Target, protein Gp38: MAGWVAGRMANAISIYANGGWFGIPNGWVADSCGIVSVHAEAVGGGGDLDAELYVNGTLESGHHAGNAGSWGASSLVGAGATVSFSIGKGSLNHFQFRRMQ

Starting binder, a nanobody (VHH): QVQLVESGGGMVQPGGSLRLSCAASGFTFSEYAMSWVRRAPGKGPEWVSTIDGYSGRTSYADSVKGRFTISRDNAKNTLYLQMNSLKPEDTALYYCTAFPDYSSSNVQNGPLYWGQGTQVTVSS

The predicted pose of the binder on its target:
Amino acid sequence: MAGWVAGRMANAISIYANGGWFGIPNGWVADSCGIVSVHAEAVGGGGDLDAELYVNGTLESGHHAGNAGSWGASSLVGAGATVSFSIGKGSLNHFQFRRMQ
Amino acid sequence: QVQLVESGGGMVQPGGSLRLSCAASGFTFSEYAMSWVRRAPGKGPEWVSTIDGYSGRTSYADSVKGRFTISRDNAKNTLYLQMNSLKPEDTALYYCTAFPDYSSSNVQNGPLYWGQGTQVTVSS
Repeated sequence: MAGWVAGRMANAISIYANGGWFGIPNGWVADSCGIVSVHAEAVGGGGDLDAELYVNGTLESGHHAGNAGSWGASSLVGAGATVSFSIGKGSLNHFQFRRMQ
Repeated sequence: QVQLVESGGGMVQPGGSLRLSCAASGFTFSEYAMSWVRRAPGKGPEWVSTIDGYSGRTSYADSVKGRFTISRDNAKNTLYLQMNSLKPEDTALYYCTAFPDYSSSNVQNGPLYWGQGTQVTVSS
């Protein structure tokens, strides 16, 4: 599976490979326009998953389910945005950022 | 093949209005959050506005709140940006972008799609 560099023509296929993504701490303030991504999974492969993604304190996306596998969310944010996640049940796989060029 | 094609840019005087469109194909449009991002000469990309796929929730950069309105027509696979009270600072190449709306699927590092951009020039 091939990834594409962001540009003028939209033609991207993303995979979990680290193609310009870097890990960020919870509550990170974006230093550029870019994409924040979070991925979490239920402990034990079928338990509950409660996970949320926030941008500037506003809930962007969340997942609250039993018998869950995994969940991910992404958001395009501007420079200066504060990005954070919460996990009530489950475990974090990644919290990452990719700068738009 | 995903395609995002912007249109509606042009030259306008300060205080004027323009309406940008973005025709989308190659994906299930209603499952994607859509954004406008702009790039002024010599600057990096600046996020302008986002609209969610299902909820229709909108958000705006502070620099455009009250002047710009994002909307979408899921039946026509088209994203819009109504730009009013335009200022010279709004001069830029405006791109349509798309993300999966994760409320419907489990996708890690979801793809980012960009259009080719449409030029907006605000000058007196």

The site of interest on Gp38 consists mainly of strands, including residues S70 to V77 along with I35, H39 and E60, and also takes in loop residues such as W21 and M100. Numbering is sequential along each chain and follows no antibody scheme. None of these nanobodies has been made or assayed, so structures and binding effects alike are predictions.

Problem: The model cannot reliably place the starting nanobody on Gp38, so its residues have no assigned contacts. What happens with S35M in its CDR1 loop and N109Y in CDR3?

Solution: Computed binding goes down, and the start is kept. Both side chains grow, but the placement stays uncertain and offers no explanation.

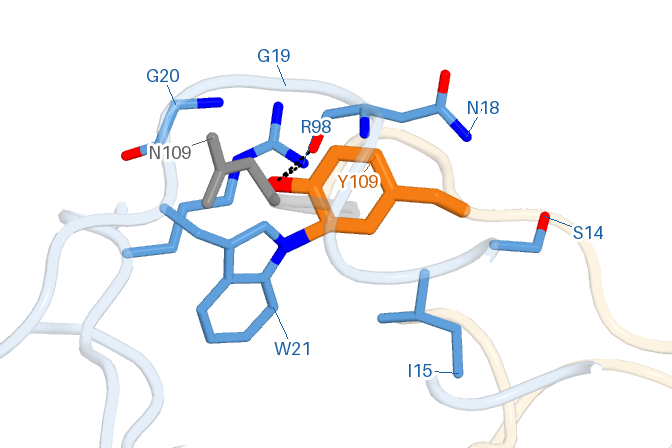
N109Y with target S14, W21 and R98; in the close-ups, the old side chain is gray, the new one orange and target residues blue. Dashes in these pictures mark polar contacts in a single prediction; the text counts only contacts that most of the models share.

Problem: How does the starting design respond to N106Q and G110L, two CDR3 substitutions at positions without established partners?

Solution: The variant is a poorer predicted binder and is dropped. It has no dependable pose from which to read a cause.

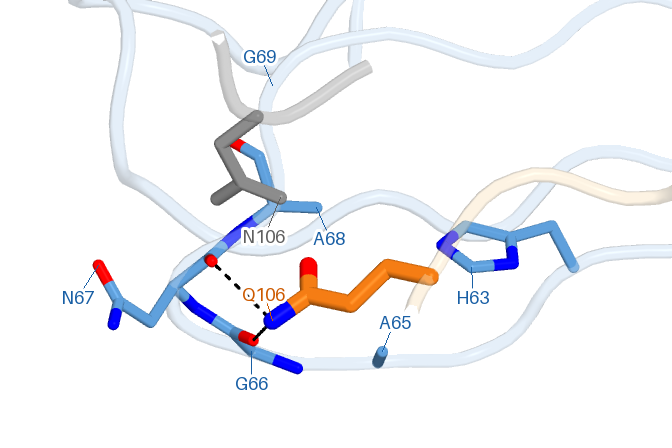
N106Q with target H63, N67 and A68.

Problem: N109T alone replaces an amide in CDR3 with a branched, hydroxyl-bearing side chain. What is the effect?

Solution: The substitution is predicted to be harmless but brings no gain, so N109 stays. The binding geometry remains unresolved.

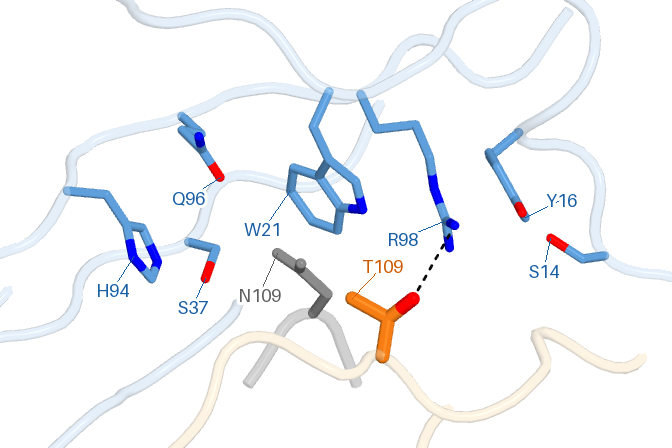
N109T with target Y16, W21 and Q96.

Problem: Q108L and G110Q remove one glutamine from CDR3 and add another nearby. How does this variant compare with the start?

Solution: It is less likely to bind, by the model, and is set aside. There are again no trustworthy contacts to interpret.

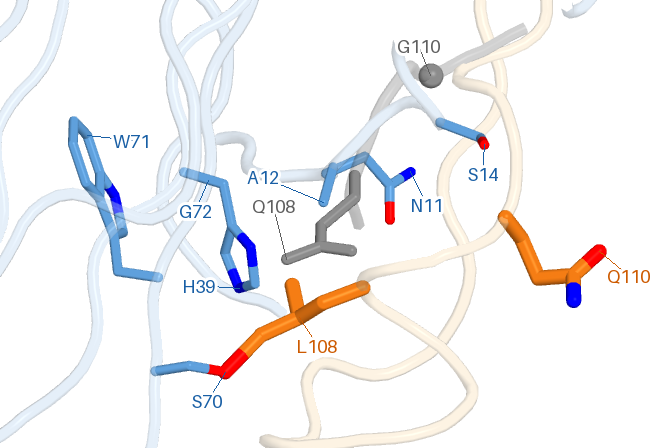
Q108L and G110Q with target S14, H39 and W71.

Problem: What does G110A, a single added methyl group, do to the starting nanobody?

Solution: It is predicted to be harmful, and G110 stays. No reliable pose emerges. Every variant replacing this glycine fares worse, so the loop may need its flexibility, although only this one isolates the position.

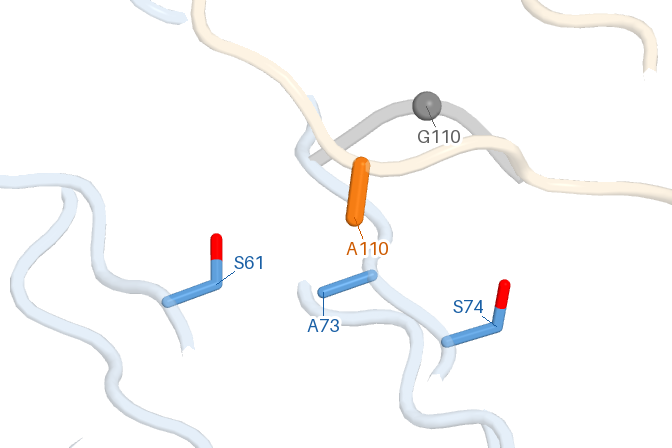
G110A with target S61, A73 and S74.

Problem: T50V removes a hydroxyl in CDR2, and L112D puts a charge in place of a hydrophobic CDR3 side chain. How does the pair fare?

Solution: The modelled interaction gets weaker, with no settled pose to show why. The start remains the best design so far.

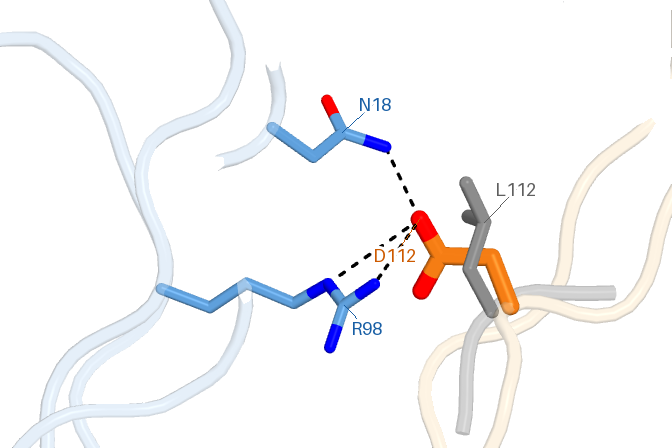
L112D with target N18 and R98.

Problem: P111R exchanges a rigid CDR3 proline, also without assigned contacts, for a long, positive arginine. What follows?

Solution: Computed binding goes up, and P111R is carried forward. The nanobody now has a credible pose, with R111 resting against target I13 and S14. That contact may help, or losing proline may let the loop adopt a more suitable shape.

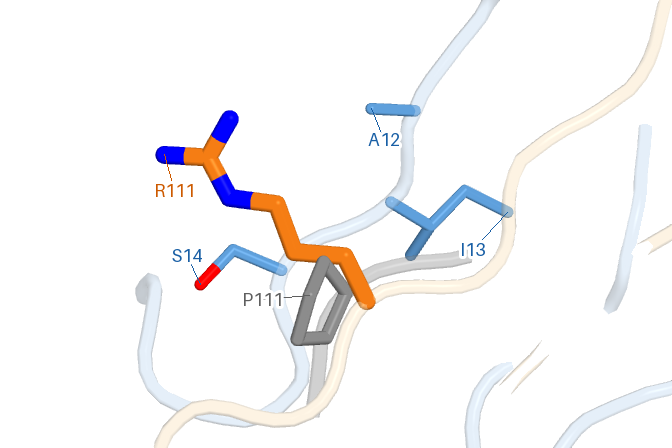
P111R with target A12, I13 and S14.

Problem: In the R111 design, CDR3 residue S105 only grazes target S70 and W71. What does S105M do?

Solution: Predicted binding is about the same, and serine is retained. The pose shifts, and the backbone of M105 hydrogen-bonds to target H39, an interaction that makes no direct use of the larger side chain.

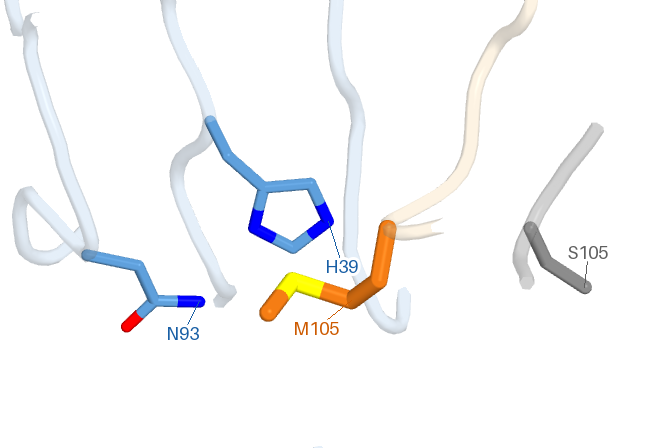
S105M with target H39 and N93.

Problem: CDR2 residue D52 lies near target E60, which is also negative, while CDR3 residue N106 has no consistent partner. What comes of D52R with N106G?

Solution: The modelled interaction gets stronger, and both substitutions are kept. R52 forms a salt bridge with target E60 and a hydrogen bond to the backbone of target S74, while G106 brushes target H39. As the nanobody repositions, its V37 meets target L76, its W114 meets target I15, and its S103 bonds backbone to backbone with target G72. Turning repulsion into attraction is a plausible cause, but the glycine's share cannot be separated.

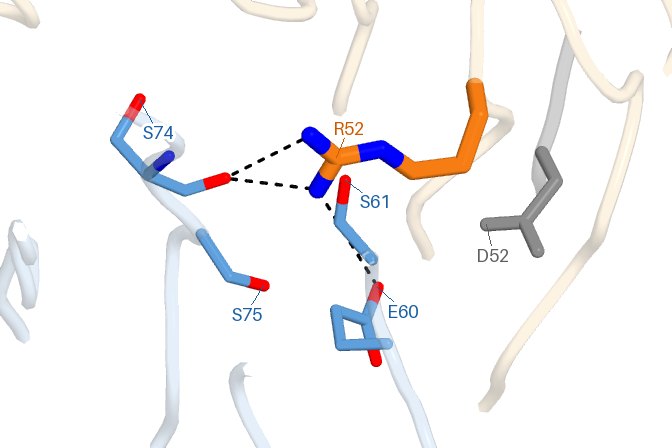
D52R with target E60, S74 and S75.

Problem: Binder R52 now engages target E60 and S74, and binder L112 sits against target Y16, I35 and L76. What results from R52T plus L112V?

Solution: Computed binding goes down sharply, and the variant is discarded. The model no longer finds a reliable pose. Threonine cannot make the salt bridge, and valine may be too short for the hydrophobic patch; either or both could matter.

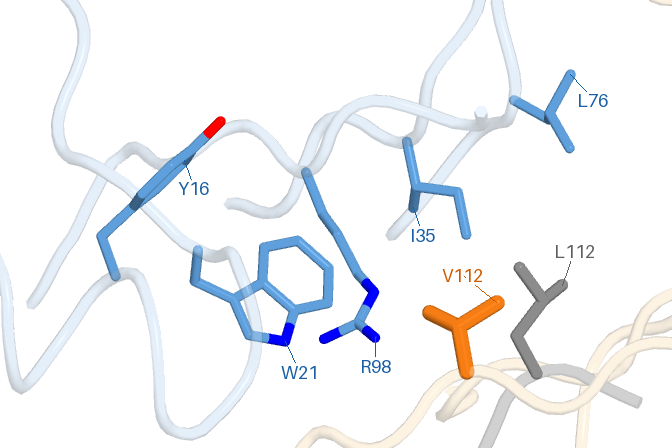
L112V with target Y16, I35 and L76.

Problem: CDR2 residue R57 hydrogen-bonds to the backbone of target L59, and binder L112 covers the patch just described. How do R57Q and L112R affect the design?

Solution: This is a far poorer predicted binder, and neither substitution is kept. Its placement becomes uncertain. A charge on a hydrophobic surface is probably costly, though losing the R57 bond may contribute.

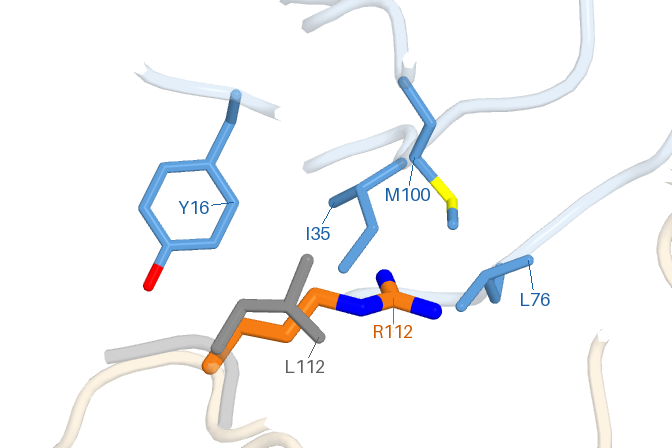
L112R with target Y16, I35, L76 and M100.

Problem: Binder R52 pairs with target E60, and binder S105 lightly touches target H39. What happens with R52D and S105Y?

Solution: The modelled interaction gets weaker, so R52 and S105 stay. D52 has no lasting contact, and Y105 just reaches target G72. In the altered pose, binder V37, F99 and Y102 lose their packing on target L76, S75 and W71, respectively. The result fits a preference for positive charge near target E60, although the tyrosine may share the blame.

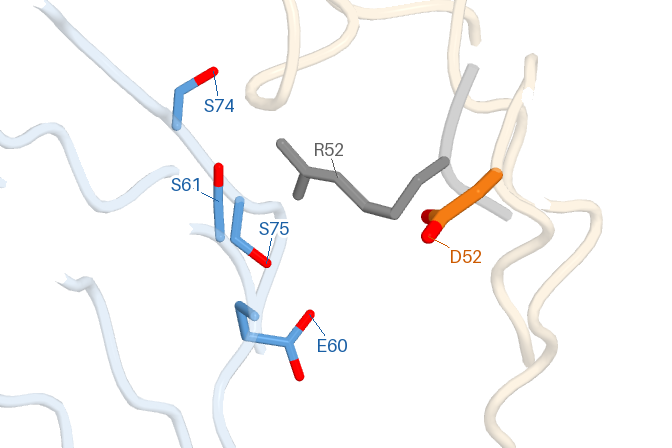
R52D with target E60, S74 and S75.

Problem: In CDR3, V107 skims target W21, and L112 contacts target Y16, I35 and L76. What is the effect of V107Y with L112I?

Solution: The pair is predicted to be harmless, without displacing the best design so far. Y107 finds no stable partner, while I112 lies against target I15, I35 and L76. Isoleucine matches leucine in size and hydrophobicity, which probably preserves the packing.

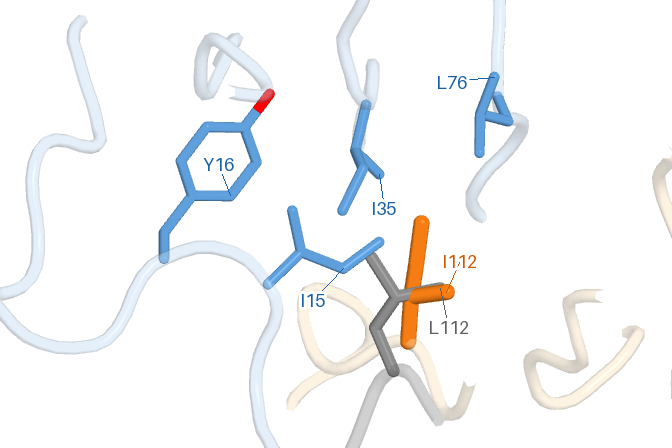
L112I with target I15, Y16, I35 and L76.

Problem: CDR1 residue A33 makes no persistent contact, and CDR3 residue Y102 leans on target W71. How does a variant with A33F and Y102L compare?

Solution: It is a better predicted binder and becomes the best design so far. F33 spreads over target S74, S75 and L76, and L102 touches target W71 and A73. The pose adjusts, giving binder R52 a hydrogen bond to target S75. Binder F99 trades target S75 and L76 for W21, and binder P45 leaves target Q101. The new ring may fill unused space and leucine may fit more snugly, but neither is tested alone.

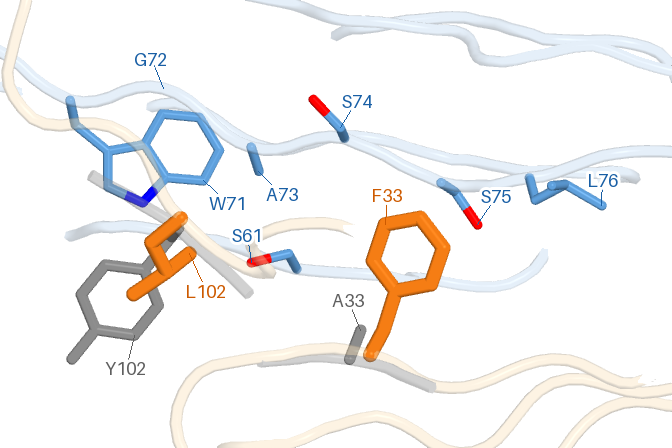
A33F and Y102L with target W71, A73, S74, S75 and L76.

Problem: The backbone of CDR3 residue S104 hydrogen-bonds to target S70. What does S104T do?

Solution: Computed binding holds about level, and S104 stays. Threonine makes the same bond, and binder P45 regains target Q101. A backbone contact is probably indifferent to the extra methyl group.

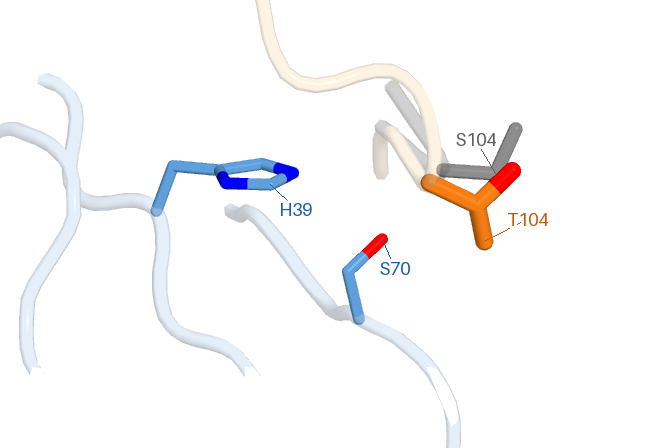
S104T with target H39 and S70.

Problem: Binder L102 rests on target W71 and A73, and binder L112 now on target I35 and M100. What follows from L102T and L112Y?

Solution: The variant is much less likely to bind, by the model, so both leucines stay. No dependable pose remains. Threonine offers less hydrophobic surface and tyrosine may be too bulky, but their effects cannot be told apart.

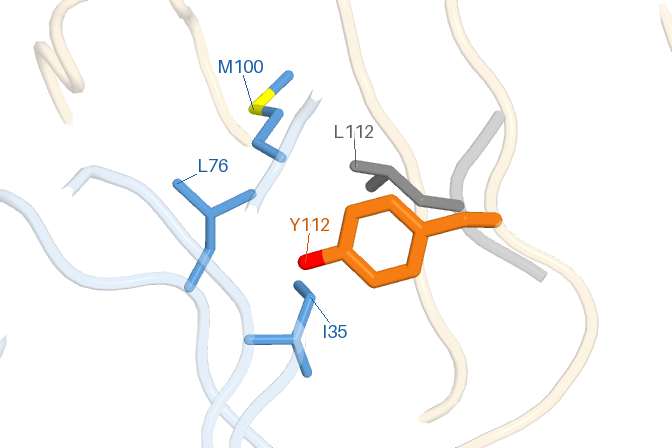
L112Y with target I35, L76 and M100.

Problem: CDR3 residue S103 shares a backbone-to-backbone hydrogen bond with target G72. How does S103Y fare?

Solution: The modelled interaction is essentially unchanged, and serine is kept. In a shifted pose, Y103 retains that bond, adds hydrogen bonds to target S37 and the V38 backbone, and packs against target H39, G72, A73 and H94. These added contacts do not explain the flat result.

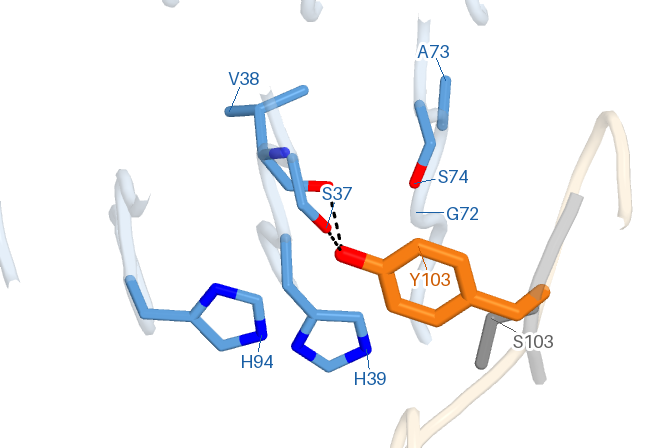
S103Y with target S37, V38, H39, G72 and H94.

The best design overall carries A33F, D52R, Y102L, N106G and P111R. It is a far better predicted binder than the start, and its interface is modelled with confidence.

Final nanobody: QVQLVESGGGMVQPGGSLRLSCAASGFTFSEYFMSWVRRAPGKGPEWVSTIRGYSGRTSYADSVKGRFTISRDNAKNTLYLQMNSLKPEDTALYYCTAFPDLSSSGVQNGRLYWGQGTQVTVSS

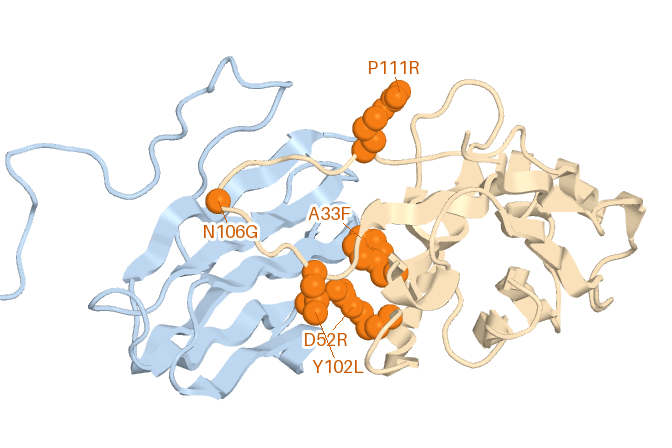
The whole final complex, with Gp38 pale blue, the nanobody pale orange and the side chains that differ from the start as orange spheres.

The predictions favor a binder that lays CDR3 along the target strand from S70 to S74. Binder D101, S103 and S104 use their backbones to hydrogen-bond to target S74, G72 and S70, respectively, and the backbone of binder G106 bonds to target H39. Larger side chains at binder positions 103 to 105 bring no predicted gain.

Around this strand, the model favors hydrophobic side chains of suitable size: phenylalanine at 33 over target S74 to L76, leucine at 102 on target W71 and A73, and leucine or perhaps isoleucine at 112 against target I35. It also favors arginine at 52, opposite target E60. Binder F99 and Q108 add packing on target W21, while framework residues V37, P45 and W114 gather around target M100, and framework W47 covers target L76 to G78. Arginine is preferred to proline at binder position 111, possibly for loop shape, since it is not among the final contacts.

The predictions argue against a negative charge facing target E60, a small polar residue at binder position 102, and charged, shorter or bulkier residues at 112, though each of these lessons rests on paired substitutions. Replacing binder G110 is also disfavored, at least in the starting design.